The target is an antitoxin Xre/MbcA/ParS toxin-binding domain-containing protein from Castellaniella, possibly a single domain of it.

Target sequence: MNEYMALESVDIIDVVRMGVPALAIDDLARGMGVPSARLITWMGWPVAAIERKIRARSALSKAAGGQVFLLIQLISQIQQMVNESGNPDGFDAAAWLGNWLTELNPALGCVSPGEYMDTAAGFSLLSDTLARMQSGAYV

Starting nanobody, numbered sequentially along the chain: QVQLVESGGGLVQSGDSLRLSCTASGRVSSISYIGWYRQAPGKRRELVADISSGGSTYYADSVKGRFTISRDNTKDTVYLQMNSLKPEDTAVYYCNALVRFSLLQYWGKGTQVTVSS

Backbone model:
Amino acid sequence: MNEYMALESVDIIDVVRMGVPALAIDDLARGMGVPSARLITWMGWPVAAIERKIRARSALSKAAGGQVFLLIQLISQIQQMVNESGNPDGFDAAAWLGNWLTELNPALGCVSPGEYMDTAAGFSLLSDTLARMQSGAYV
Amino acid sequence: QVQLVESGGGLVQSGDSLRLSCTASGRVSSISYIGWYRQAPGKRRELVADISSGGSTYYADSVKGRFTISRDNTKDTVYLQMNSLKPEDTAVYYCNALVRFSLLQYWGKGTQVTVSS
């Protein structure tokens, strides 16, 4: 299940109206190949509180939902980069990102990129870093 | 786009069993969770059970031990086996699917389950 979906403006309205399900955290963590607790910690959230929301099948707060949307946009960016640069067959953008977020990155001062996912500015830094990596090569 | 069609509802007596089916069509490979909610008249819709694409199951406390959710991937169908039914299980039961990465949910039209005492 490596299918990737881009959100359109209508889909965004629907997500805002329904609230982002906390289950999306488990779904993203599984797709990225990282433990759910790791992803929750990277996003700057209390692990126990989010795990309770997941068990209860409840929605995330608006702020937490917005961070989930930023993460999905980052996955989208990576998929788009591979689509534009070469052969997307068999490429798993979510799994690639999970690995990339974990490894120390010299361009970021040798910290794991996952440490930047707790703020919108951090997501912008990650997006810019990925964009700079695109020069004529597969990611 | 995902479409969900429920079947198997009806009128039964307290203590009886009933099996609901939900058949998914469209982009079914994108479904990350599929399951059942129910809504009694004048009450809020509540989660009954769901199953993930990886096979993990969840049950509301009110149905644990009595209801079993299962999936047949060859038919894109999810089943809810409801045993030891009680009058308080009377509700419209809705199939629900969460689509991966788009964060969208899809709902069936619902099937009525009525349990007489």
């Amino acid at each position: 299940m490596n299918e990737y979906m881009a959100l359109e403006s209508v889909d965004i309205i629907d997500v805002v109206r329904m609230g982002v399900p906390a289950l999306a955290i488990d779904d993203l963590a599984r797709g990225m190949g990282v433990p759910s607790a790791r992803l929750i910690t990277w996003m700057g959230w209390p692990v126990a509180a989010i795990e309770r929301k997941i068990r209860a099948r409840s929605a995330l707060s608006k702020a937490a939902g917005g961070q989930v949307f930023l993460l999905i946009q980052l996955i989208s960016q990576i998929q788009q980069m591979v689509n534009e640069s070469g052969n997307p067959d068999g490429f798993d953008a979510a799994a690639w990102l999970g690995n990339w977020l974990t490894e120390l990155n010299p361009a970021l001062g040798c910290v794991s990129p996952g440490e930047y996912m707790d703020t919108a500015a951090g997501f912008s830094l990650l997006s810019d870093t990925l964009a700079r990596m695109q020069s004529g090569a597969y990611v | 786009q995902v479409q969900l069609v429920e079947s198997g509802g009806g009128l039964v007596q307290s203590g009886d069993s009933l099996r609901l089916s939900c058949t998914a069509s469209g982009r079914v490979s994108s479904i990350s969770y599929i399951g059942w909610y129910r809504q009694a008249p004048g009450k809020r819709r509540e989660l009954v059970a769901d199953i993930s694409s990886g096979g993990s199951t969840y049950y509301a406390d009110s149905v644990k031990g009595r209801f079993t959710i299962s999936r047949d991937n060859t038919k894109d169908t999810v089943y809810l086996q409801m045993n030891s039914l009680k009058p308080e299980d009377t509700a419209v039961y809705y199939c629900n699917a969460l689509v991966r990465f788009s964060l969208l949910q899809y709902w069936g039209k619902g099937t009525q389950v009525t349990v007489s005492s």

The structures and binding effects described here, however plausible, are computed and have not been measured.

## Mutant 1

Changing Y to M at position 33, R to K at position 100 and F to R at position 101 leaves a far weaker predicted binder. In the parent sequence, Y33 of CDR1 packs on target L23. In CDR3, R100 lies against target D27, and F101 against target L28 and A94. The mutant has no reliable pose. Putting a charge where a phenyl ring meets nonpolar residues could be costly, but the three effects cannot be separated. The parent is kept.

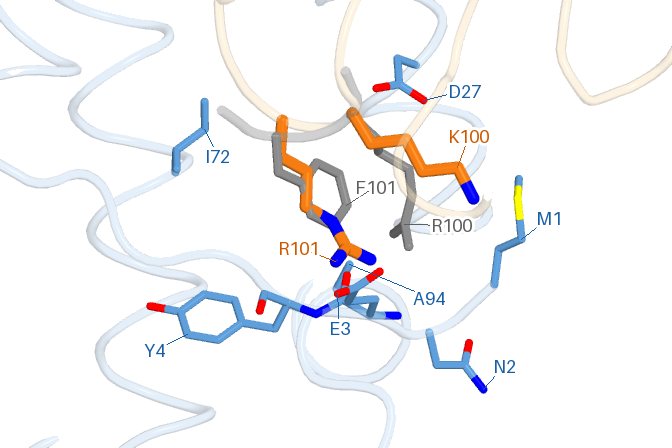
F to R at 101 and R to K at 100, laid onto the parent pose near target Y4, D27 and A94, with old side chains gray, new ones orange and target residues blue. Throughout, dashed lines are the polar contacts of just the one model drawn; the description keeps to bonds found in a majority of the models.

## Mutant 2

Predicted affinity goes down with S to T at position 102. The parent's serine, in CDR3, rests on target M5, whereas the mutant cannot be placed with confidence. Threonine keeps the hydroxyl but branches close to the backbone, which may crowd the site or bend the loop differently. S102 stays.

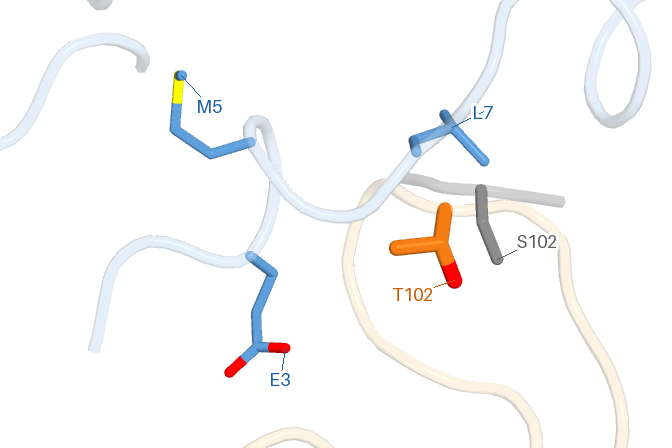
S to T at 102, with target E3, M5 and L7.

## Mutant 3

Together, S to D at position 32, D to E at position 50 and Y to F at position 58 are predicted to be strongly affinity-reducing. The parent's S32, in CDR1, only grazes target D27 and R30. In CDR2, D50 forms a salt bridge with target R57, while Y58 packs on that arginine and hydrogen-bonds to the backbone of target R55.

No dependable pose emerges. The new aspartate might repel target D27, the longer glutamate might misalign the salt bridge, and phenylalanine has no hydroxyl to donate. None is singled out, and all three are dropped.

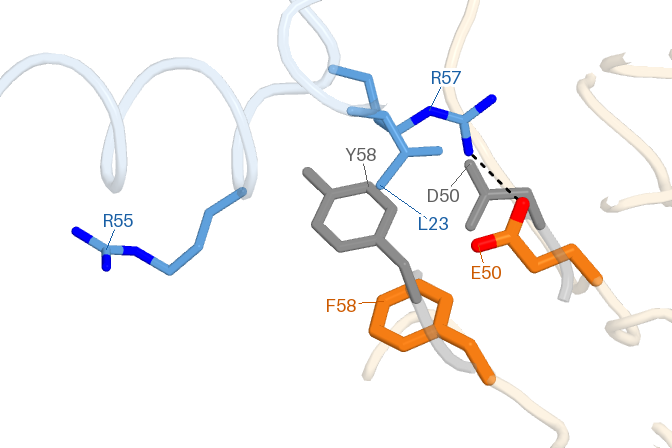
Y to F at 58 and D to E at 50, with target L23, R55 and R57.

## Mutant 4

With R to Y at position 100, the modelled bond with the target is about as strong as in the parent sequence. The arginine packs on target D27, while the tyrosine lies on target E3. Binder S102 gains packing on target L23 and A24 and a hydrogen bond to D27, and binder L98 loses L23. These shifts may cancel, and a positive charge at 100 seems dispensable. The parent is unchanged.

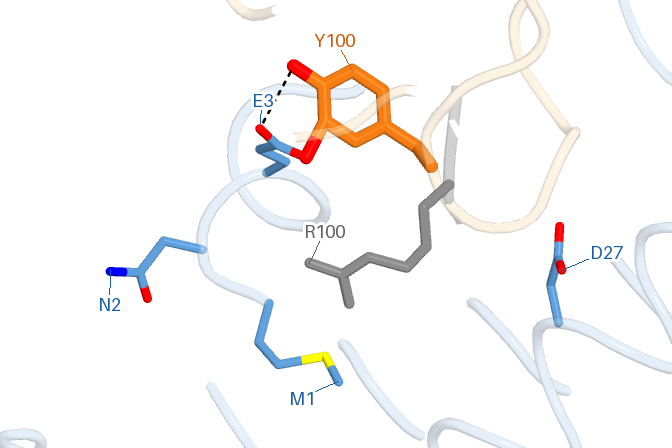
R to Y at 100, with target E3 and D27.

## Mutant 5

The model suggests that R to N at position 27, S to A at position 29 and Q to M at position 105 jointly hinder recognition of the target. In the parent's CDR1, R27 makes a salt bridge with target E3 and S29 has no lasting contact. Q105 of CDR3 just brushes target M18 and P21. The mutant's pose is uncertain. Neutral asparagine cannot keep the salt bridge, a possible but unisolated cause. The edits are discarded.

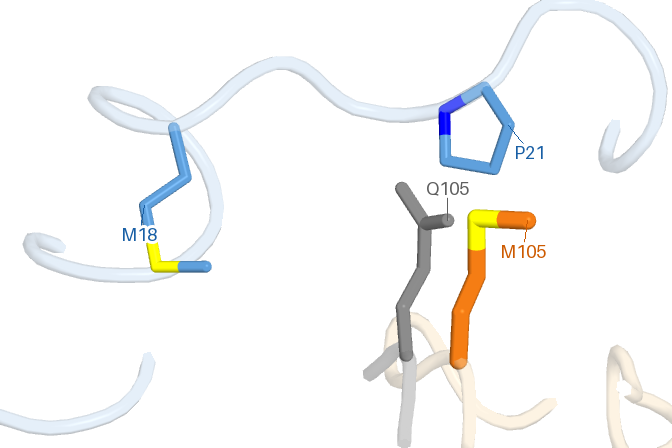
Q to M at 105, with target M18 and P21.

## Mutant 6

Modelled alone, Y to N at position 33 appears to impair binding. The parent's ring covers target L23, and the mutant finds no convincing pose. A short polar amide is probably a poor substitute for a broad ring against a leucine. Y33 stays.

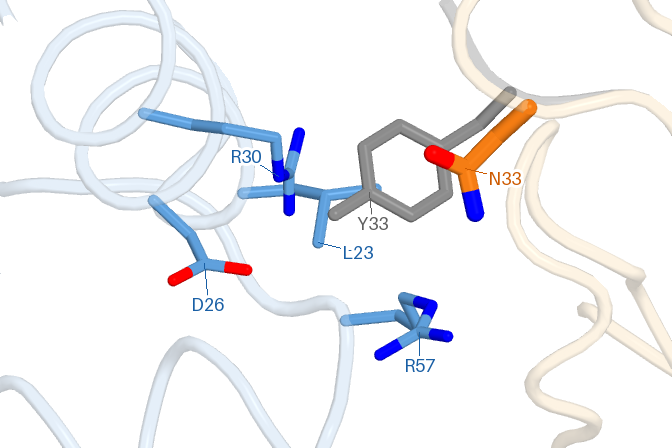
Y to N at 33, with target L23, D26, R30 and R57.

## Mutant 7

G to Y at position 54 makes the nanobody a stronger predicted binder. The CDR2 glycine has no steady contact, but the tyrosine reaches R30 on a target helix. Aromatic rings pair well with arginine's long, flat-tipped side chain, and this added surface seems to outweigh binder L98 slipping off target L23. This mutant becomes the parent sequence.

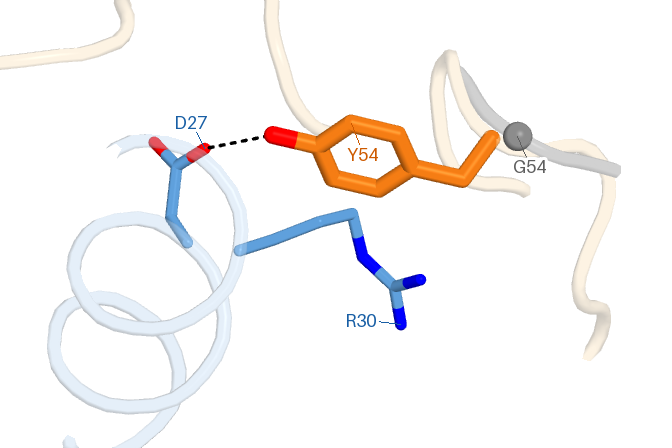
G to Y at 54, with target D27 and R30.

## Mutant 8

For L to F at position 98, predicted affinity falls. The CDR3 leucine is only just in reach of target L23. Phenylalanine packs on target P21, A24 and D27, while binder L104 loses target D11. The larger ring may gain its contacts by displacing the rest of the loop, so touching more of the target need not help. L98 is retained.

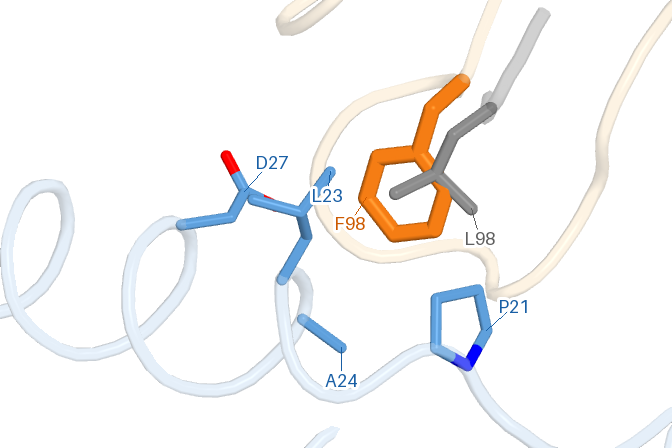
L to F at 98, with target P21, L23, A24 and D27.

## Mutant 9

The combination of Y to G at position 54, Y to F at position 58 and F to H at position 101 is computed to be affinity-reducing. In the parent, Y54 packs on target R30, Y58 on target R57, and F101 on target Y4 and L28. The mutant has no trustworthy pose. Returning to glycine undoes the edit of mutant 7, which probably contributes, and histidine is a more polar partner for target L28, but each edit's share is unknown. The parent stands.

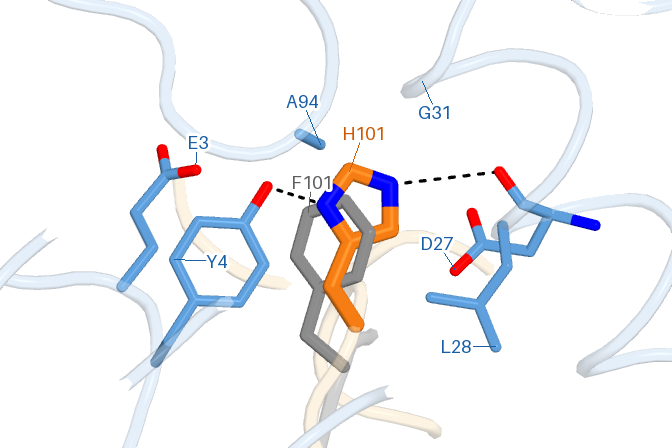
F to H at 101, with target Y4, D27, L28 and A94.

## Mutant 10

With D to E at position 50, Y to F at position 54 and Y to S at position 58, the predicted bond is far weaker than in the parent sequence. There, D50 and Y58 both lie against target R57, D50 with a salt bridge, and Y54 covers target R30. No reliable pose remains. Glutamate at 50 also features in mutant 3, hinting that the acid's length matters, though it is accompanied by other edits both times. Nothing is carried forward.

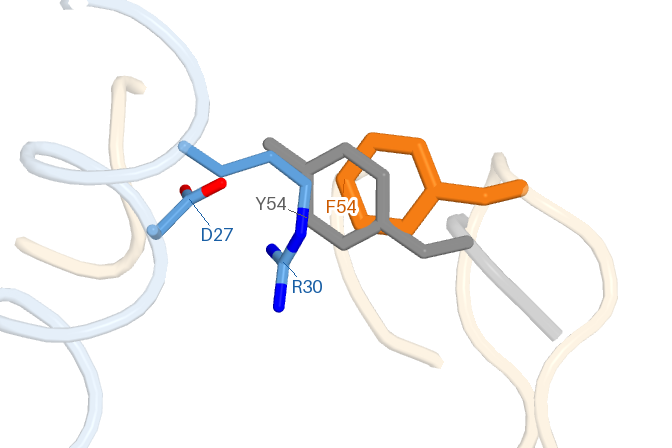
Y to F at 54, with target D27 and R30.

## Mutant 11

The model suggests that F to L at position 101 has little effect on recognition. Phenylalanine packs on target Y4 and L28. Leucine keeps L28, gives up Y4, and adds packing and a backbone hydrogen bond with target D27. Binder L103 also picks up target F69. A sizeable nonpolar side chain apparently serves here without being aromatic. The parent keeps F101.

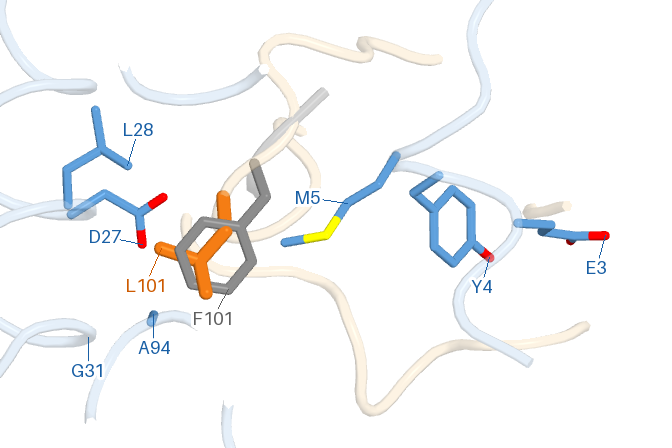
F to L at 101, with target Y4, D27 and L28.

## Mutant 12

In the model, S to W at position 32 appears to impair binding severely. In the current parent, the serine hydrogen-bonds to target D27. The mutant cannot be positioned confidently. Tryptophan removes that hydroxyl and probably needs more room than the site offers. S32 stays.

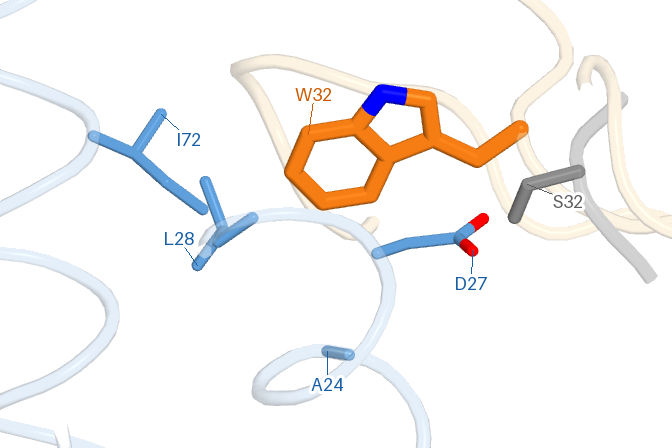
S to W at 32, with target A24, D27, L28 and I72.

## Mutant 13

Y to E at position 58 yields a stronger predicted binder. Both side chains pack on target R57. Elsewhere, framework Y37 gains contact with R57, binder Y54 hydrogen-bonds to the backbone of target D27, and binder L98 regains target L23. A second acid near the arginine plausibly improves charge complementarity, although no salt bridge from E58 is seen. This mutant is the new parent sequence.

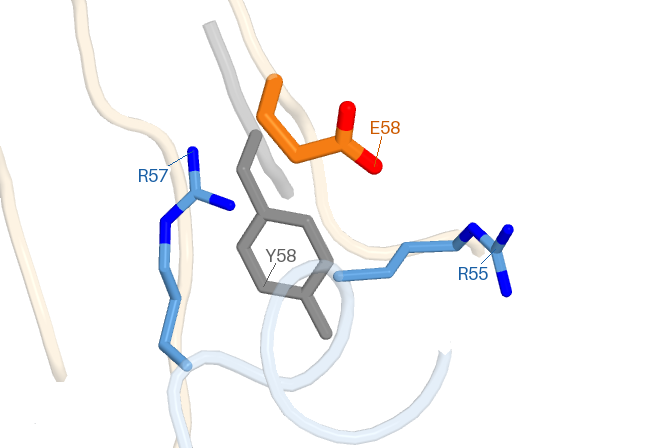
Y to E at 58, with target R55 and R57.

## Mutant 14

Predicted affinity drops with L to F at position 103. Both residues sit in CDR3 against the same hydrophobic patch, target V15, V20, F69 and I72, and the mutant loses the packing of binder Y33 on target D27. The contacts explain little, though leucine may already fill the space available. L103 is kept.

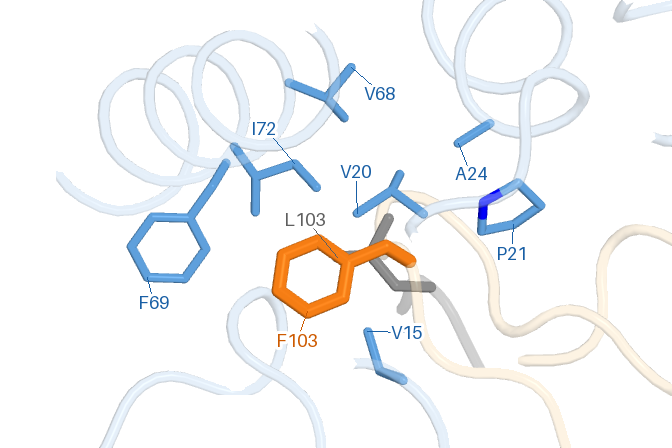
L to F at 103, with target V15, V20, F69 and I72.

## Mutant 15

As a set, V to T at position 28, F to Y at position 101 and Q to R at position 105 are predicted to be affinity-enhancing. Position 28, in CDR1, has no steady contact either way, and both residues at 105 pack on target P21. Y101 keeps the phenylalanine's packing on target Y4, D27 and L28, but loses G31, A94 and a backbone hydrogen bond to D27. Binder Y33 trades target D27 for R57, and binder Y54 loses its bond to the D27 backbone.

These contacts do not account for the gain, and no single edit can be credited. All three enter the parent sequence.

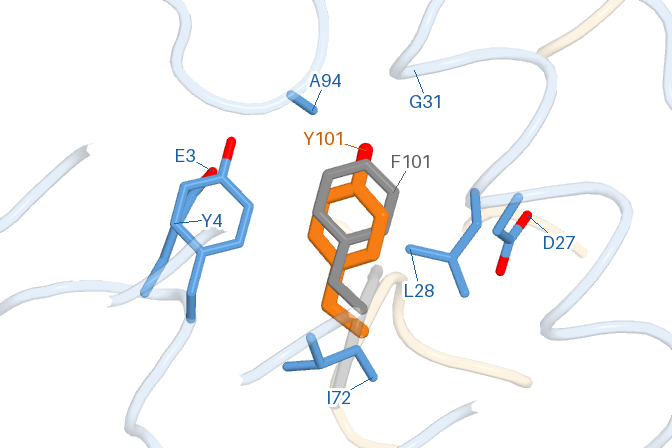
F to Y at 101, with target Y4, D27, L28, G31 and A94.

## Mutant 16

When S to G at position 102 is modelled, the bond with the target is far weaker than in the parent sequence. The serine only skims target L7. In the mutant, G102 and binder Y101 both make backbone hydrogen bonds to target D27. However, packing is lost between binder Y101 and target D27, binder Y33 and target R57, and binder L104 and target V15. Since threonine also fares worse, serine may set the shape of CDR3, with glycine too flexible and threonine too constrained. The edit is dropped.

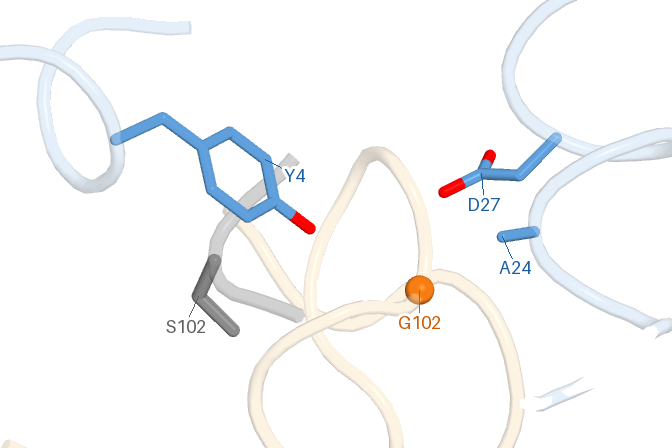
S to G at 102, with the parent laid onto the mutant's pose beside target Y4, A24 and D27.

## Final design

The best design overall is mutant 15, which has a confidently modelled interface and is predicted to bind far better than the starting nanobody. It carries V to T at 28, G to Y at 54, Y to E at 58, F to Y at 101 and Q to R at 105.

Final sequence: QVQLVESGGGLVQSGDSLRLSCTASGRTSSISYIGWYRQAPGKRRELVADISSYGSTEYADSVKGRFTISRDNTKDTVYLQMNSLKPEDTAVYYCNALVRYSLLRYWGKGTQVTVSS

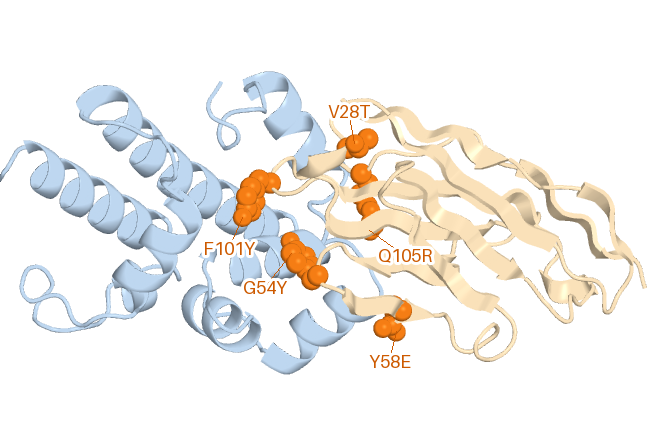
The whole final complex, with the target pale blue, the binder pale orange and the side chains that differ from the start as orange spheres.

## What the target wants

The predictions favor nonpolar packing from CDR3. Binder L103 sits on target L7, V15, V20 and I72, with L104 also on V15, and L98 meets target L23. Leucine is preferred over phenylalanine at both 98 and 103. Position 101, against target L28, accommodates phenylalanine, leucine or tyrosine, while arginine and histidine appear only in weaker combinations. Position 100 takes arginine or tyrosine about equally well.

Around target D26, D27 and R30, the models favor hydroxyl-bearing side chains: a small serine at 32 and tyrosine at 54, both hydrogen-bonded to D27, with the Y54 ring on R30. Y33 bonds to D26 and packs on L23 and R57. For target R57, they favor acids, with D50 making the salt bridge and E58 alongside, supported by framework Y37 and L47. T28 and R105 are supported only as part of a group with Y101.

The predictions argue against great bulk at 32, a short polar residue at 33, and threonine or glycine in place of S102, which matters despite its slight contact. More tentatively, they also discourage lengthening D50 to glutamate.